Biochemist: The target is a cupin domain-containing protein from Actinomycetota, possibly just one domain of it: MHAAVAETTYRPGVHPAATLRAHDDAVVGDRRESVMAGMDKRSLDEPDESRRPDKTVLDVVSLPGATVGRIRLQPGWRWSECIKPIAGTASCQTPHLGYVIAGRLHLRDDSGAELDIGPGDAYQVAPGHDAWVVGEEQFVALEFDSKTAETYATG

The starting design is a 90-residue minibinder: MSIEELAEKWAEIFRRYLDMKRSKGKIEEALRQPEDFIDFIYYIVKGGGLKDEYEVYEALSPEEKEEFRRRLRRLLREKAEEYRRELAAQ

What is the site like?

Structural biologist: It includes a helical stretch with the target's I83, I86 and A87, the loop that follows, and a charged segment bearing E49, R51 and D54. All structures and binding effects here are computed predictions, so experiments might show something different.

Biochemist: The binder's R16, in helix 1, lies against the target's I86 and hydrogen-bonds to the backbone of I86 and A87. What's the verdict on R16Y?

Structural biologist: Unfavourable, with weaker predicted binding. The candidate has no reliable placement; tyrosine probably cannot reproduce arginine's hydrogen bonds. The starting design remains the template, the running best on which each candidate is built.

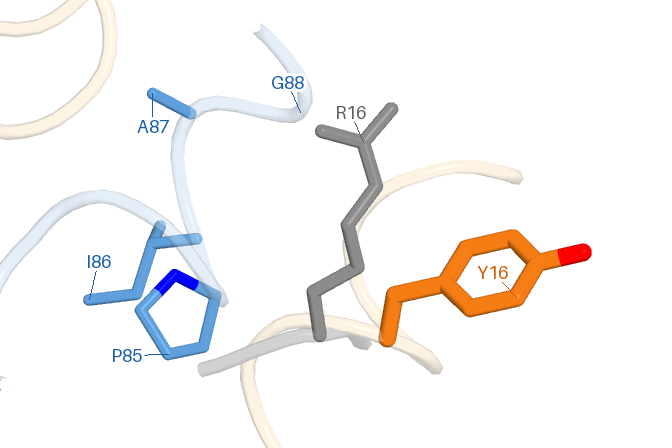
R16Y overlaid on the earlier pose, with the old side chain gray, the new one orange and target residues P85 to G88 blue. Each close-up shows one of several predicted models, with close polar atoms joined by dashes; the text goes by what most predictions agree on, which may be fewer bonds.

Biochemist: In binder helix 3, I44 rests on the target's A87. Should I44F go into the affinity-maturation round?

Structural biologist: No; it seems to undermine modelled binding. The docking becomes uncertain, perhaps because the ring needs more room than isoleucine.

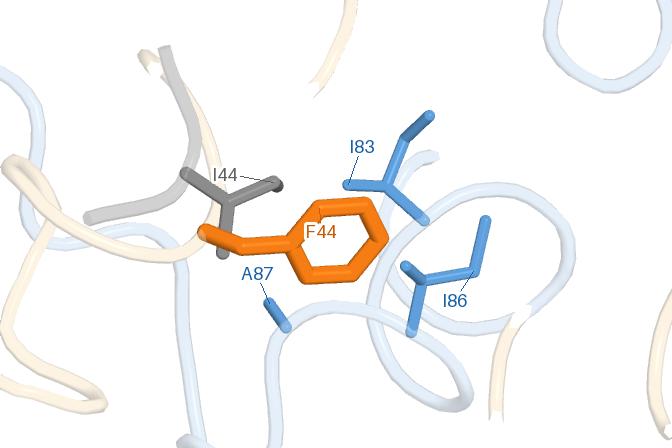
I44F overlaid on the earlier pose, beside target I83, I86 and A87.

Biochemist: The binder's D39 touches the target's R51 and E49, whose negative charge it shares. Identify the impact of D39T.

Structural biologist: Predicted binding strength decreases, and no clear arrangement emerges. Removing the like charge isn't enough; branched threonine may fit poorly here.

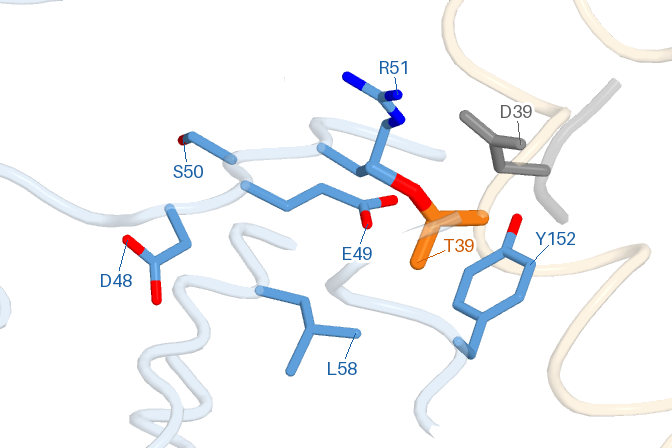
D39T with target E49, R51 and L58.

Biochemist: K21, in binder helix 1, only grazes the target's D54. What's the verdict on K21M?

Structural biologist: Favourable: predicted binding improves, making this the template. M21 brushes the target's R52 and the binder shifts, its Y43 meeting target T94 while its R16 loses the hydrogen bond to A87. The gain may come from repositioning, since methionine's own contact explains little.

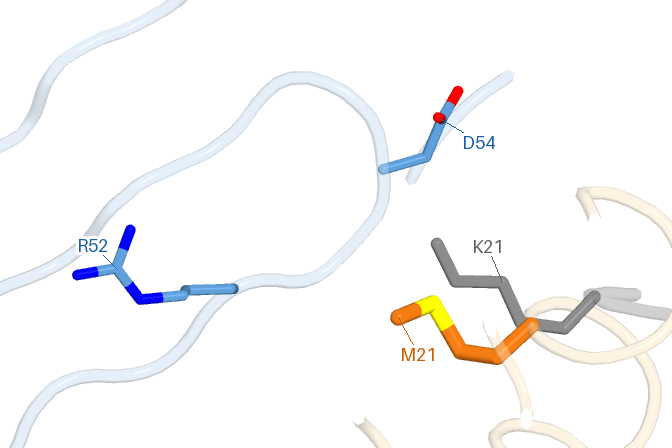
K21M with target R52 and D54.

Biochemist: The binder's D39 still sits against the target's E49. Should D39Q go forward?

Structural biologist: No; it is expected to weaken binding. In a shifted pose, Q39 touches the target's E49 and V60, with a backbone hydrogen bond to E49, and binder Y17 reaches target P53. These added contacts don't explain the loss.

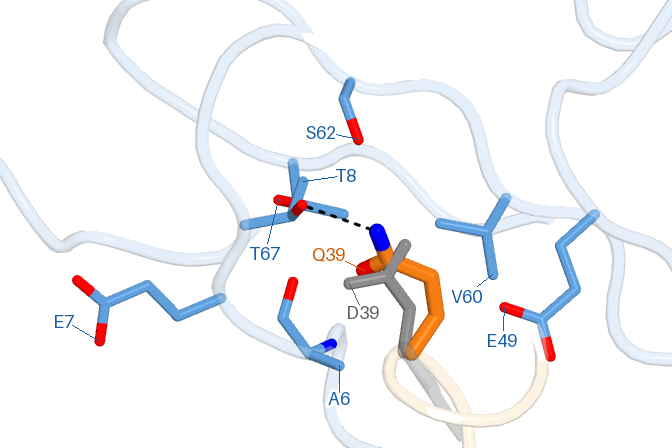
D39Q with the old binder overlaid on the new pose, near target E49 and V60.

Biochemist: F40, in binder helix 3, nestles among the target's R51, P53, I83 and I86. How does F40W affect binding strength?

Structural biologist: It falls sharply in the prediction, leaving no trustworthy pose. This largely nonpolar patch probably suits a phenyl ring better than the bulkier indole.

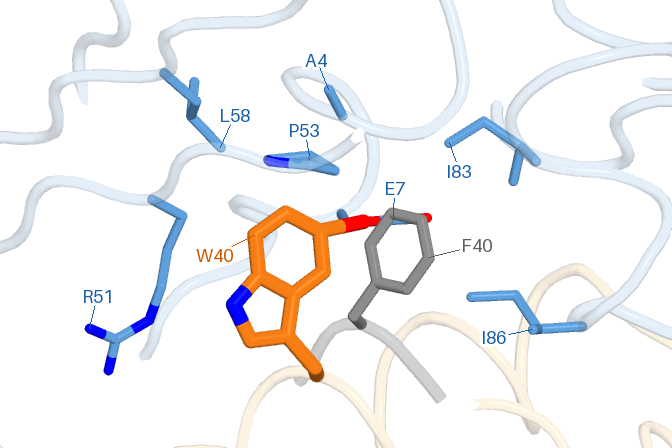
F40W with target R51, P53, I83 and I86.

Biochemist: Further along that helix, G47 skims the target's T89, Q93 and T94. What's the verdict on the pair F40W/G47A?

Structural biologist: Very unfavourable, with much weaker computed binding and an unresolved placement. Tryptophan is the likely cause, given its effect alone.

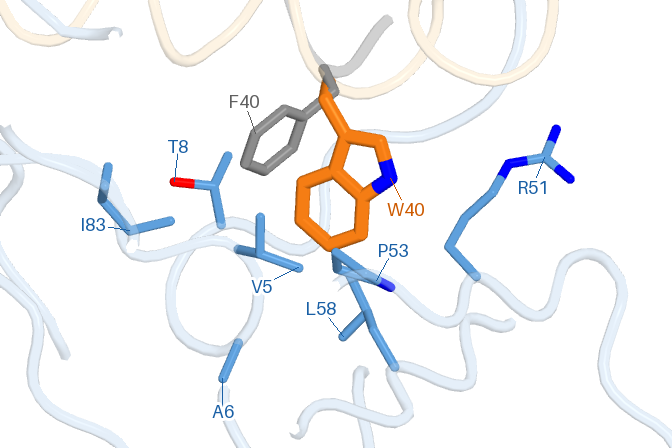
F40W in the paired candidate, with target R51, P53 and I83.

Biochemist: The binder's Y43, also in helix 3, leans on the target's T94. Should Y43V go into affinity maturation?

Structural biologist: No; it seems to lower predicted affinity, and its contacts are uncertain. Valine's branching, which helices tolerate poorly, may contribute.

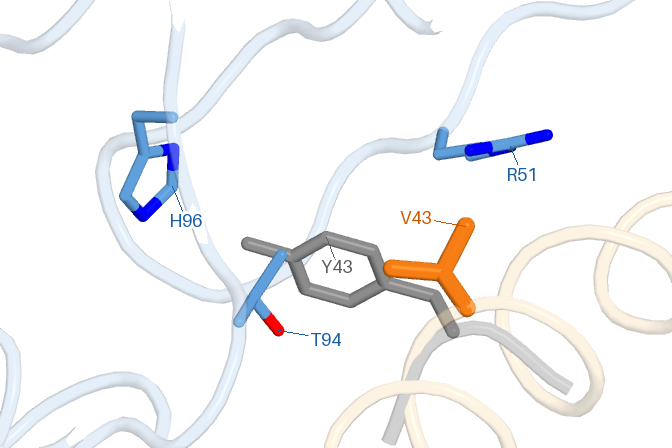
Y43V with target R51, T94 and H96.

Biochemist: With binder Y43 on target T94, and binder G47 skimming that same loop, identify the impact of Y43S/G47A.

Structural biologist: Predicted binding strength increases, so both substitutions enter the template. S43 lightly touches the target's R51, and A47 keeps glycine's faint contacts. The binder moves, and its K24 stops packing against target D54. Small serine may allow a better seating while alanine steadies the helix, but neither can take the credit alone.

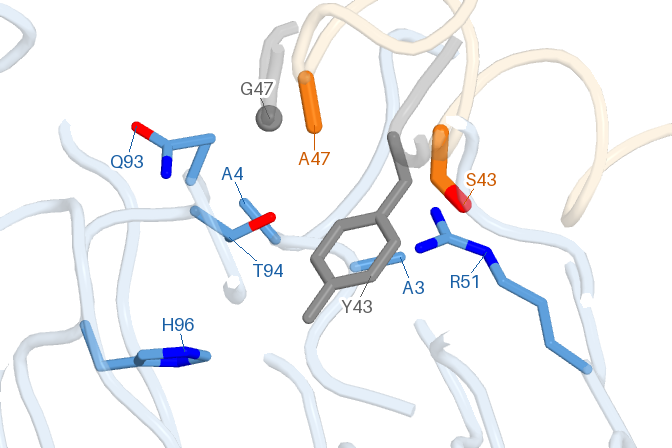
Y43S/G47A with target R51, Q93 and T94.

Biochemist: In this template, F40 still contacts the target's R51, P53, I83 and I86. What's the verdict on F40W here?

Structural biologist: Unfavourable, with far weaker modelled binding and no dependable docking. A smaller neighbour at binder position 43 apparently doesn't help tryptophan fit.

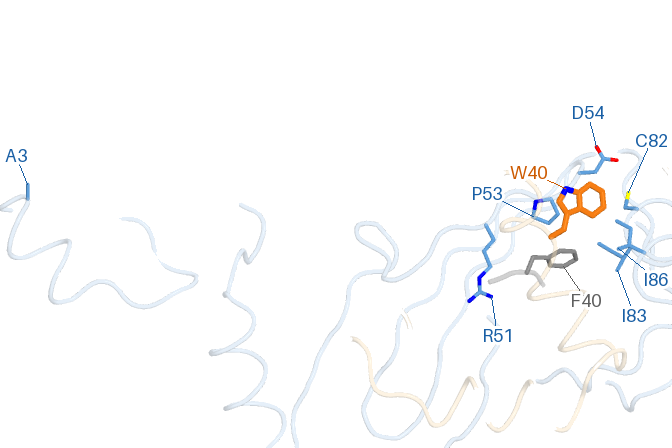
F40W with target P53, C82, I83 and I86.

Biochemist: And binder D39 remains beside target E49. Should D39Q go forward in this background?

Structural biologist: No; predicted binding suffers badly, and the candidate can't be placed with confidence. Aspartate's nearness to the target's positive R51 might offset the repulsion, though that is conjecture.

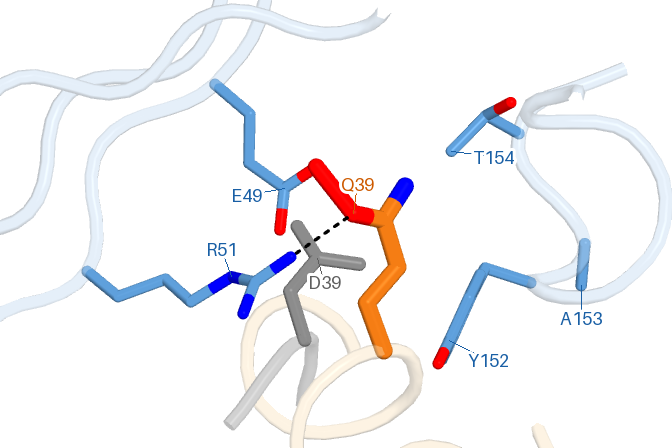
D39Q with target E49, R51 and Y152.

Biochemist: In binder helix 1, M20 now rests against the target's C82 and P85, and M21 against its D54. Identify the impact of M20F/M21E.

Structural biologist: Computed binding strength drops steeply, with no settled pose. Phenylalanine could crowd the target helix, or glutamate could repel D54; the two effects can't be separated.

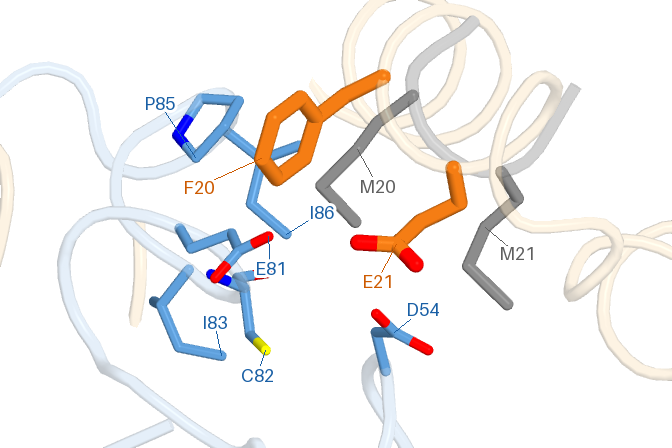
M20F/M21E overlaid on the earlier pose, beside target D54, C82 and P85.

Biochemist: I13, in the same binder helix, has marginal contact with the target's I86. What's the verdict on I13F?

Structural biologist: Strongly unfavourable for predicted binding. The placement is unreliable, and there may be too little room for a ring at this edge.

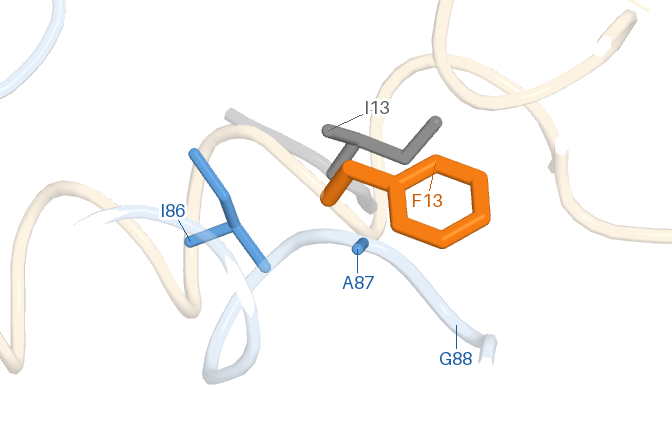
I13F overlaid on the earlier pose, beside target I86, A87 and G88.

Biochemist: The binder's loop residue G49 just reaches the target's A87, G88 and T89. Should G49F go into affinity maturation?

Structural biologist: No; it seems to undermine modelled binding severely. No convincing complex forms, possibly because a bulky hydrophobic ring fits badly against the target's loop.

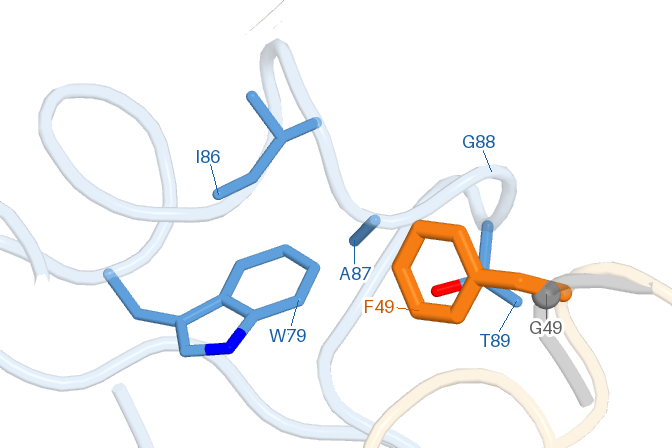
G49F overlaid on the earlier pose, beside target W79, A87, G88 and T89.

Biochemist: From that same lightly touching glycine, identify the impact of G49D.

Structural biologist: Predicted binding strength increases, and this becomes the template. D49 lies against the target's G88 and forms a backbone-to-backbone hydrogen bond with A87. As the pose adjusts, binder I44 gains contact with target I86 while binder Y17 loses it. The new bond doesn't use the carboxylate, so aspartate may help by favouring a suitable loop shape.

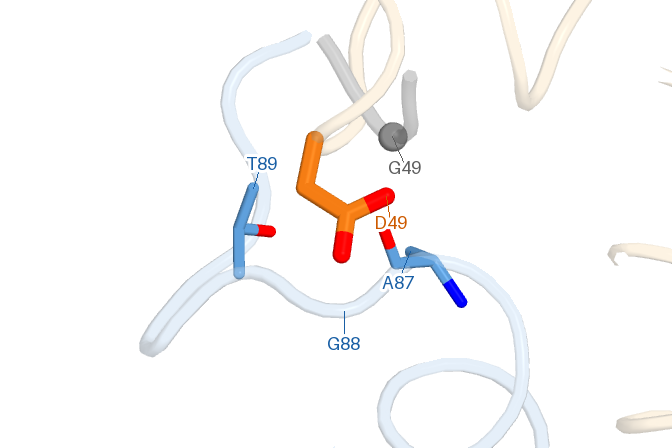
G49D with target A87, G88 and T89.

Biochemist: The binder's F40 now sits against the target's P53, I83 and I86. What's the verdict on F40W in this setting?

Structural biologist: Unfavourable, with far weaker predicted binding. In a shifted pose, W40 keeps those contacts and adds the target's R51. Accommodating the indole may displace the binder from a better fit.

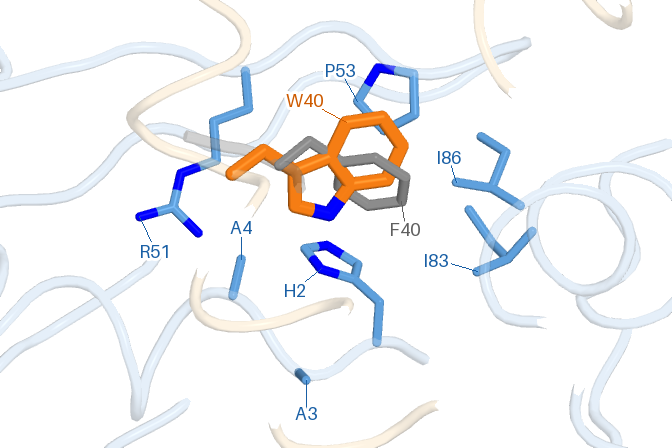
F40W with target R51, P53, I83 and I86.

Biochemist: Y57, in binder helix 4, has no consistent contact with the target. Should Y57W go forward?

Structural biologist: Yes; it seems to boost predicted binding and joins the template. W57 has no lasting target contact either, so the interface doesn't explain the gain.

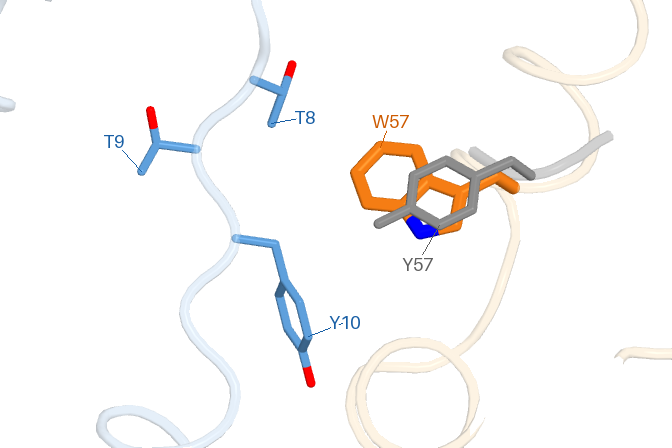
Y57W with target T8, T9 and Y10.

Biochemist: Which design is best overall?

Structural biologist: The one carrying K21M/Y43S/G47A/G49D/Y57W, predicted to bind far better than the start, with a confidently modelled interface: MSIEELAEKWAEIFRRYLDMMRSKGKIEEALRQPEDFIDFIYSIVKAGDLKDEYEVWEALSPEEKEEFRRRLRRLLREKAEEYRRELAAQ

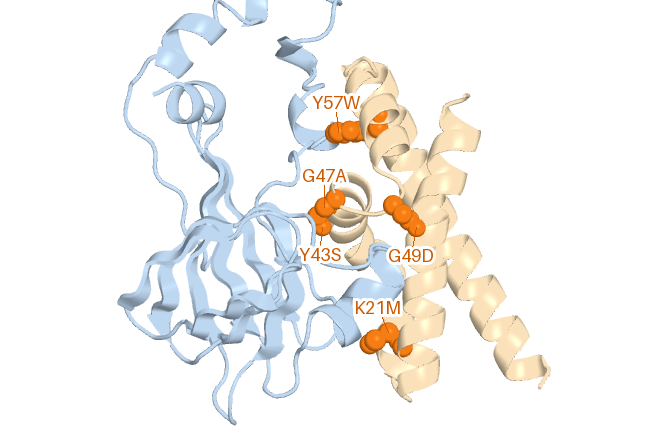
The final complex, with the target pale blue, the binder pale orange and side chains that differ from the start as orange spheres.

Biochemist: So what does this target want from a binder?

Structural biologist: The predictions favour nonpolar side chains gathered around the target's I86. The binder's F40 touches it along with R51, P53 and I83; binder M20 also covers C82 and P85, and binder I44 also covers A87.

Polar contacts surround that centre. The binder's R16 hydrogen-bonds to the target backbone at I86, its K24 does so at E81, and its K24 and K26 both form salt bridges with target D54, where binder M21 also rests. In the binder's loop, aspartate is favoured at 49, pairing backbones with target A87. Small residues at binder positions 43 and 47 are favoured together, as is tryptophan at 57, for unclear reasons.

The predictions argue against tryptophan at binder position 40 in every background tried, phenylalanine at 13, 44 or 49, tyrosine at 16, valine at 43 and the M20F/M21E pair. They also favour keeping the binder's D39 over threonine or glutamine, despite the like charge of the target's E49 beside it.